Biochemist: The target is ferredoxin, with this sequence: MNEDAAADPATADPETIEQAERALALLGGFAPRRHIFLCVDPEQDKCCPREKGRESWAYLKRRLGELGLGGHVGVLRSKAGCLRVCLAGPVAVVYPEGVWYHSCSPAVLERIIVEHLGQGRPVEDYRLTPPSPLTPPSPLTPRSSTGSR

The starting design is an 80-residue minibinder: GNSYEESNRERFQELVRVFEQLRDRAKELRAAGQSVSSDDLAIIAAGQVVLDNNDDDYDLDPAEIEIIKEAFRELFRKLQ

In silico complex, binder last:
Amino acid sequence: MNEDAAADPATADPETIEQAERALALLGGFAPRRHIFLCVDPEQDKCCPREKGRESWAYLKRRLGELGLGGHVGVLRSKAGCLRVCLAGPVAVVYPEGVWYHSCSPAVLERIIVEHLGQGRPVEDYRLTPPSPLTPPSPLTPRSSTGSR
Amino acid sequence: GNSYEESNRERFQELVRVFEQLRDRAKELRAAGQSVSSDDLAIIAAGQVVLDNNDDDYDLDPAEIEIIKEAFRELFRKLQ
Repeated sequence: MNEDAAADPATADPETIEQAERALALLGGFAPRRHIFLCVDPEQDKCCPREKGRESWAYLKRRLGELGLGGHVGVLRSKAGCLRVCLAGPVAVVYPEGVWYHSCSPAVLERIIVEHLGQGRPVEDYRLTPPSPLTPPSPLTPRSSTGSR
Repeated sequence: GNSYEESNRERFQELVRVFEQLRDRAKELRAAGQSVSSDDLAIIAAGQVVLDNNDDDYDLDPAEIEIIKEAFRELFRKLQ
């Protein structure tokens, strides 16, 4: 394995890229149905104490495996060090819907696993939802004056 | 510690054994001066990375293990 290829600002070499593609294919990563990211920092208490995050991550891995939802069935899981929402954790987000969850204890994860990851129904009880609207948002939109095309 | 955990650990250990047979076969061919395609070597290299980085309990579930194992066995048969 090329030890320094990742530090090259241009690109990894073609052989390493193919190895990565083959590894991702072995893991079923090119055909996902849903992907859950769980905020778990192994070194810091961020959105919750580390031990709660570790507990929830271990539960998620085990239950996806037990239910046969992982890998090539299409439910992917990733541990994220920080999802930038450093409150009300463990915090998770599920794609492609972009549904964010708070309080993702094992009990909450069980509902997310069965209802959302398994059946496609977000668990509204624990969903973070947009707060009441404020004045119009100001997204930076180039040439927003035209709204064209 | 439960029966799922124990049998999944056994499944993973079998996957490792199947991979090692594949890797060793490719080494035998190369040591004998026979070519192994770059595509096949990439699969073996990727397999090593996957096994090295997914070796904790529950990292690979039973369905993942079986699919990867069959990919390794298929390549092993090709290299006979």

How does it sit on the target?

Structural biologist: The structures and outcomes here are all computed predictions, not laboratory measurements. The binder's second helix lies along a target helix, with A42, I43, A45, A46 and V50 meeting the target's E18, Q19, R22, A23, L26 and L27. The following loop reaches target K61 and R77, and the third helix meets target L26, G71 and H72. From the first helix, Y4 rests on target G65 and E66.

Biochemist: What does A71Q do, in the binder's third helix?

Structural biologist: Predicted affinity is essentially unchanged. Alanine only grazes target L26, and the longer glutamine does the same, so the starting design stays.

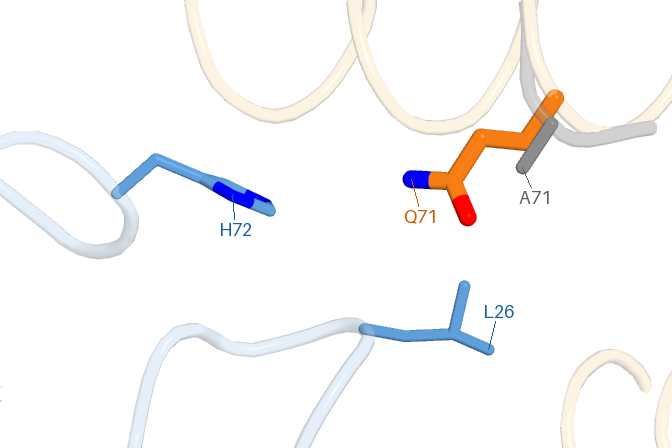
A71Q near target L26 and H72, with the old side chain gray, the new one orange and target residues blue. Here and below, any dashes link polar atoms that lie close in one sampled model; some don't hold up in repeat predictions, and the text doesn't count them.

Biochemist: And I68L, on the same helix?

Structural biologist: That is predicted to weaken binding. I68 sits against target L26, whereas the leucine candidate cannot be placed reliably. The side chains are equal in size, so the position of the branch probably matters.

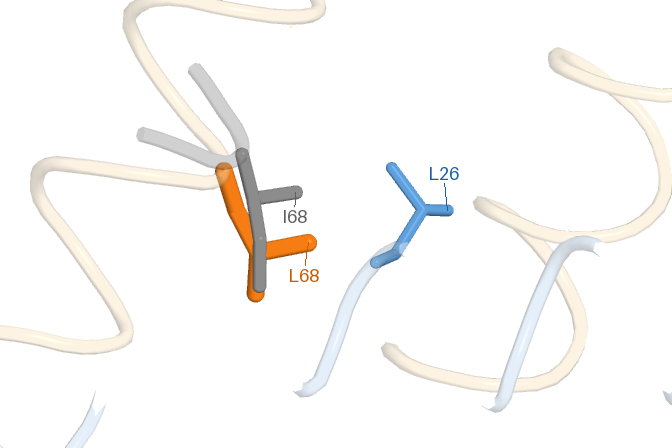
I68L beside target L26.

Biochemist: What about I68M?

Structural biologist: Predicted affinity decreases here too, and the binding arrangement becomes uncertain. Methionine is hydrophobic but unbranched and flexible, which suggests that target L26 suits isoleucine's particular shape.

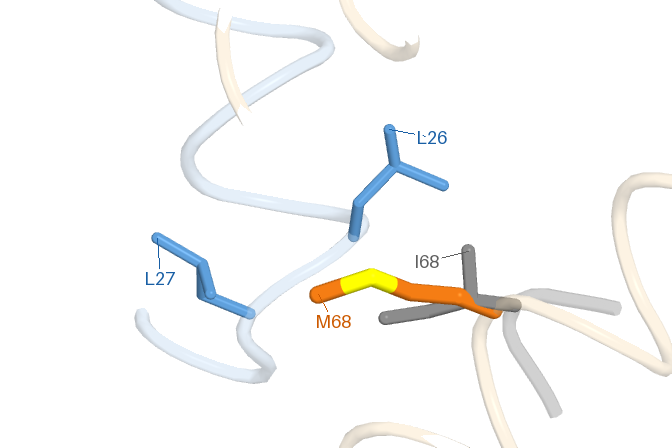
I68M with target L26 and L27.

Biochemist: How does V50A fare, on the second helix?

Structural biologist: It is predicted to weaken binding. Valine nestles among target A23, L26 and L27, and with alanine no dependable arrangement emerges. Removing the branches probably leaves that hydrophobic patch poorly covered.

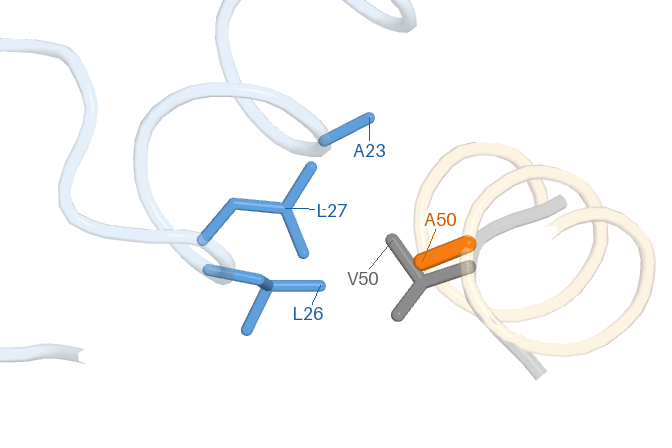
V50A with target A23, L26 and L27.

Biochemist: What happens with N54Q, in the loop after that helix?

Structural biologist: It is predicted to strengthen binding, and this becomes the best design so far. Asparagine brushes target L27, while glutamine has no consistent partner, so its own contacts do not explain the gain. Elsewhere, binder D57 gains a salt bridge to target K79, and binder Y4 and P62 settle against target R62 and G65, respectively. Binder V50 loses target L26, and binder Y58 loses target K61. The substitution may act by resettling the loop.

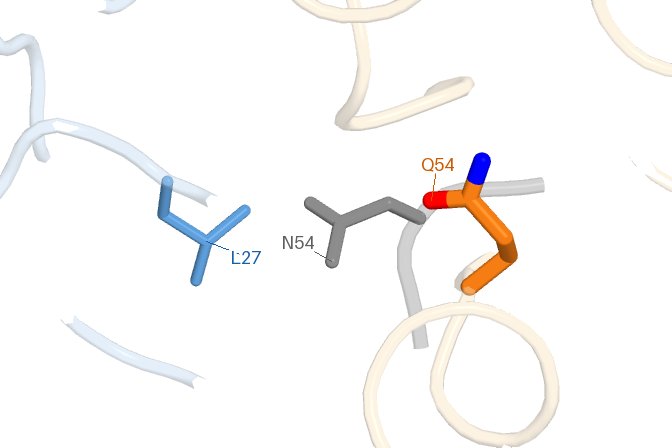
N54Q near target L27.

Biochemist: With N54Q in place, what does A46Y do?

Structural biologist: Predicted affinity decreases. A46, on the second helix, tucks against target R22 and A23, and the tyrosine candidate has no reliable placement. There is probably too little room for a ring between the helices.

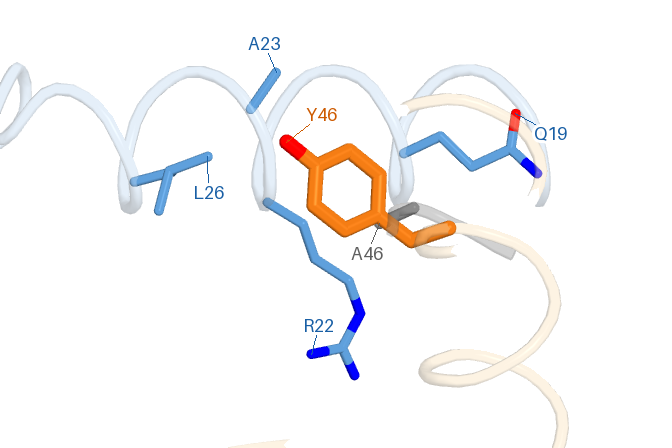
A46Y with target Q19, R22, A23 and L26.

Biochemist: And D57N, in the loop?

Structural biologist: Predicted binding is about the same, so D57 stays. Aspartate forms a hydrogen bond to target W57 and a salt bridge to target K79. Neutral asparagine instead lies against K79 and hydrogen-bonds to its backbone. Binder D56 picks up hydrogen bonds to target W57 but approaches the similarly charged target D41. These exchanges may cancel out.

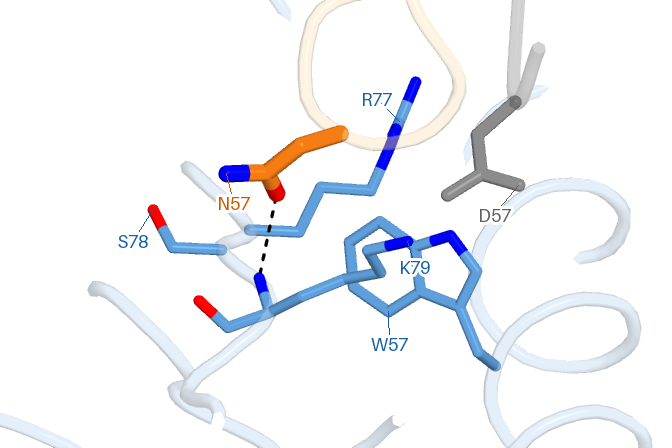
D57N with target W57, R77, S78 and K79, the old binder overlaid on the new pose.

Biochemist: What does V50A do in the design carrying N54Q?

Structural biologist: Predicted affinity decreases sharply. Valine here touches target A23 and L27, and alanine again leaves the binder's position uncertain. Even without the target L26 contact, valine appears to be an anchor.

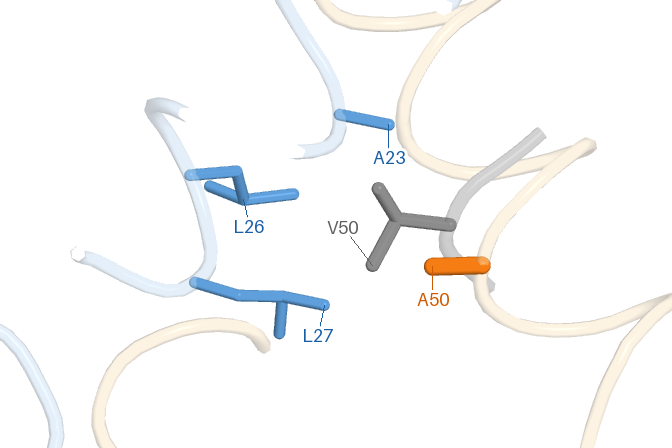
V50A with target A23, L26 and L27.

Biochemist: How about A46E?

Structural biologist: It is predicted to weaken binding greatly. Alanine's fit against target R22 and A23 gives way to an unsettled complex. Glutamate might seem a natural partner for arginine, but a long, charged side chain probably cannot fit where the helices meet.

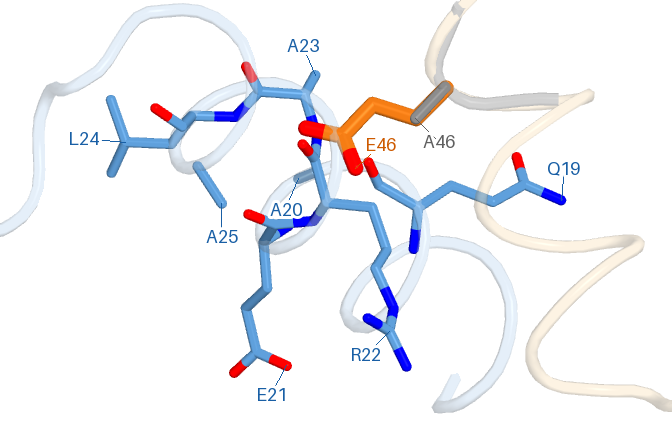
A46E overlaid on the earlier design's pose, with target Q19 through A25.

Biochemist: What does F72W do, on the third helix?

Structural biologist: Predicted affinity holds level, and F72 stays. Either ring only skims target L26, so the extra bulk seems to add little. Binder D59 loses its backbone hydrogen bond to target R77 without evident cost.

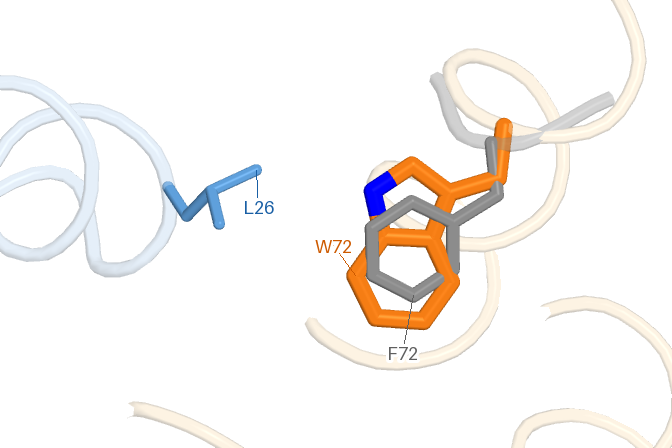
F72W beside target L26.

Biochemist: And A45S, on the second helix?

Structural biologist: That is predicted to weaken binding. Both residues rest on target Q19. Binder D55, D56 and D59 gain salt bridges to target K79, K61 and R77, respectively, while binder D57 loses its bridge to K79 and binder A63 leaves target G68. These mixed changes do not clearly explain the result, though partly burying a hydroxyl could be costly.

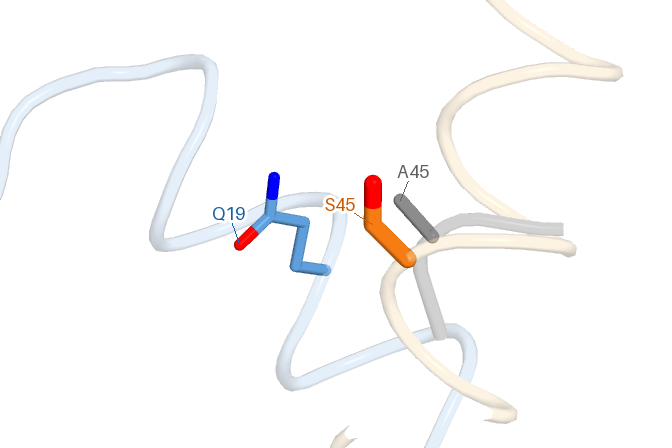
A45S beside target Q19.

Biochemist: What about A46N?

Structural biologist: Predicted affinity decreases steeply. No trustworthy arrangement replaces alanine's contact with target R22 and A23. Aromatic, acidic and neutral polar replacements all do worse here, and all are larger than alanine, so size is the likeliest common cause.

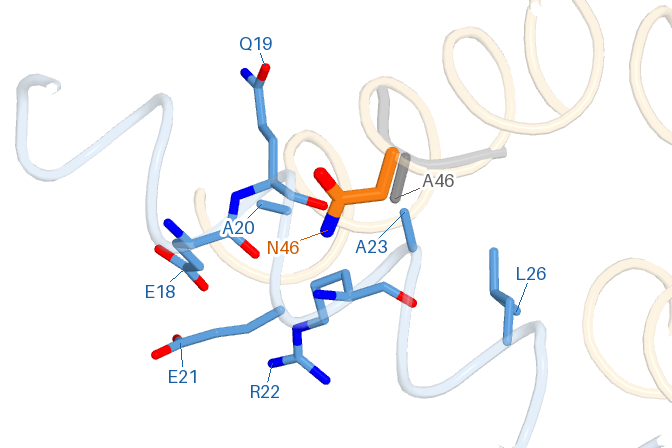
A46N overlaid on the earlier design's pose, with target residues including Q19, R22 and A23.

Biochemist: How does V50W compare with the best design so far?

Structural biologist: It is predicted to weaken binding substantially. Valine fits against target A23 and L27, while the tryptophan candidate cannot be positioned with confidence. Since alanine also does worse, the patch seems to need a hydrophobic group of intermediate size.

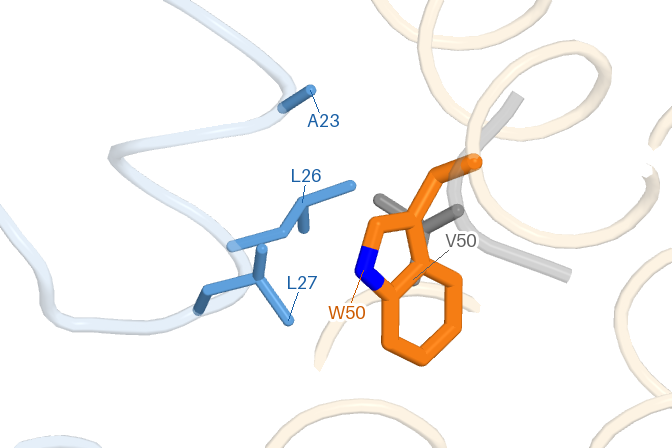
V50W overlaid on the earlier design's pose, with target A23, L26 and L27.

Biochemist: And L60F, in the loop?

Structural biologist: Predicted binding hardly changes, so L60 stays. Leucine just reaches target L27, and phenylalanine lies more fully against it. Closer hydrophobic contact alone is apparently not enough here.

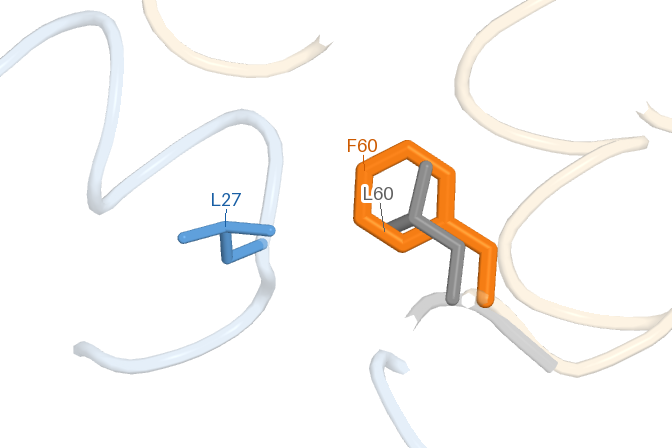
L60F beside target L27.

Biochemist: What does A71Q do in the design carrying N54Q?

Structural biologist: Predicted affinity increases greatly, making N54Q+A71Q the best design so far. Alanine grazes target L26, and glutamine lightly touches both L26 and target H72. Binder F72 now rests against L26, while binder D59 loses its backbone hydrogen bond to target R77. Such small changes do not account for the size of the gain. The same substitution is neutral in the starting design, so its effect appears to depend on N54Q.

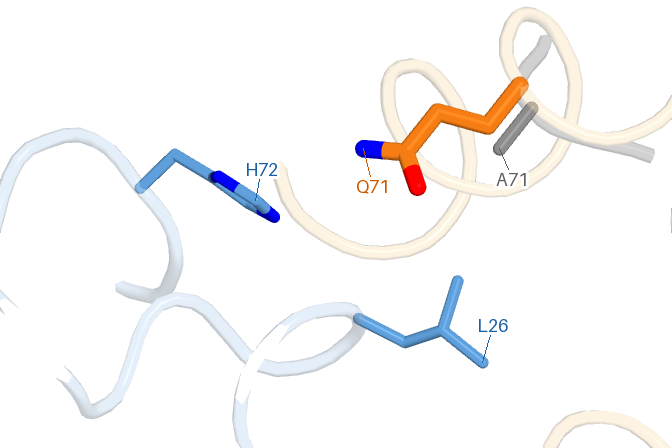
A71Q with target L26 and H72.

Biochemist: From there, what about Y4L, on the first helix?

Structural biologist: It is predicted to weaken binding. Tyrosine spans target R62, G65 and E66, while leucine keeps only E66. A broad ring probably covers this surface better, especially where glycine leaves the target backbone exposed.

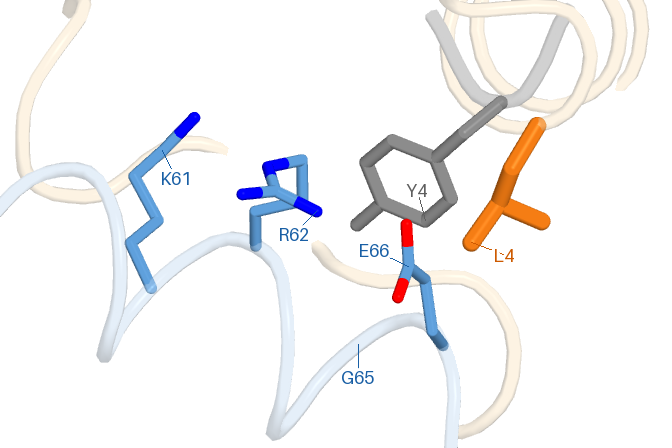
Y4L with target K61, R62, G65 and E66.

Biochemist: And D56E, in the loop?

Structural biologist: Predicted affinity is much the same, and D56 stays. Both residues hydrogen-bond to target K61 through their own backbone, so a longer side chain of the same charge plausibly matters little.

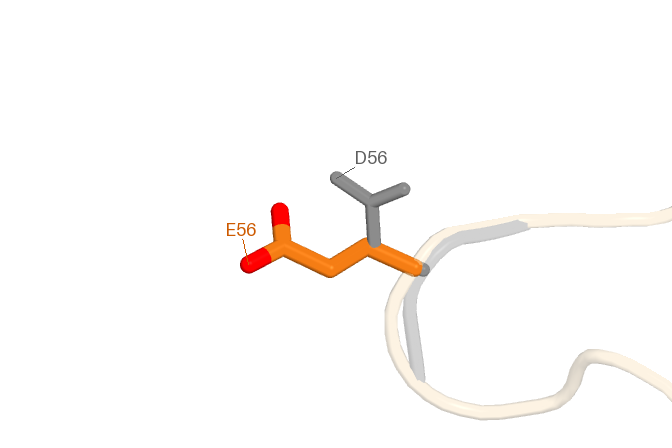
D56E, with no target residue near enough to be drawn.

Biochemist: What does E64R do, on the third helix?

Structural biologist: It is predicted to strengthen binding, and it is kept. Glutamate rests against target G71. Arginine hydrogen-bonds to the backbone of target L26, G70 and G71 and lies against target L27. It can donate hydrogen bonds to backbone carbonyls, which glutamate cannot, and that probably explains the gain. Binder V50 also regains target L26, and binder D55 and D56 form salt bridges to target K79 and K61. In exchange, D56 loses its backbone bond to K61, and binder D57 leaves target W57.

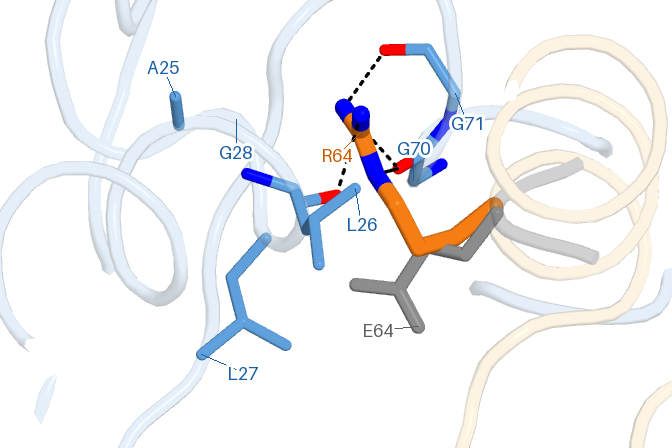
E64R with target A25 through G28, G70 and G71.

Biochemist: Which candidate is best overall?

Structural biologist: N54Q+A71Q+E64R, which has a confidently modelled interface and is predicted to bind far more strongly than the start. Its sequence is: GNSYEESNRERFQELVRVFEQLRDRAKELRAAGQSVSSDDLAIIAAGQVVLDNQDDDYDLDPARIEIIKEQFRELFRKLQ

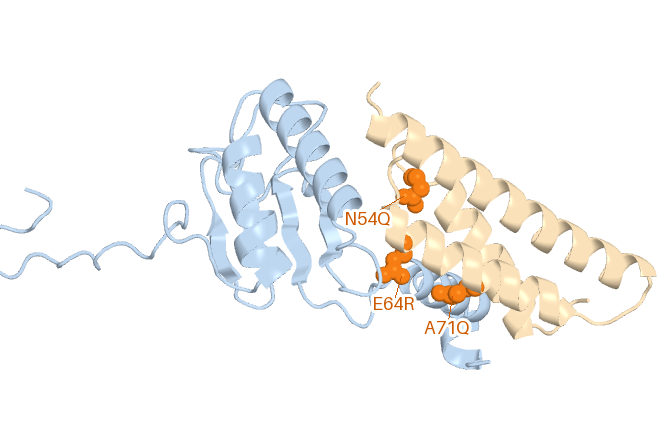
The final complex, with the target pale blue, the binder pale orange and the N54Q+A71Q+E64R side chains as orange spheres.

Biochemist: So what does this target want from a binder?

Structural biologist: The predictions favor a close hydrophobic fit around target A23, L26 and L27, supplied by a small alanine at binder position 46, valine at 50 and isoleucine at 68. They also favor alanine at 45 against target Q19, tyrosine at 4 across target R62, G65 and E66, and arginine at 64 to reach the target's backbone. An acidic binder loop complements target K61, R77 and K79, although the individual pairings shift. Glutamines at binder positions 54 and 71 are favored together, apparently for indirect reasons.

On the binder, the predictions argue against enlarging A46, making V50 much smaller or larger, reshaping I68, adding a hydroxyl at A45 or trading the ring of Y4 for leucine.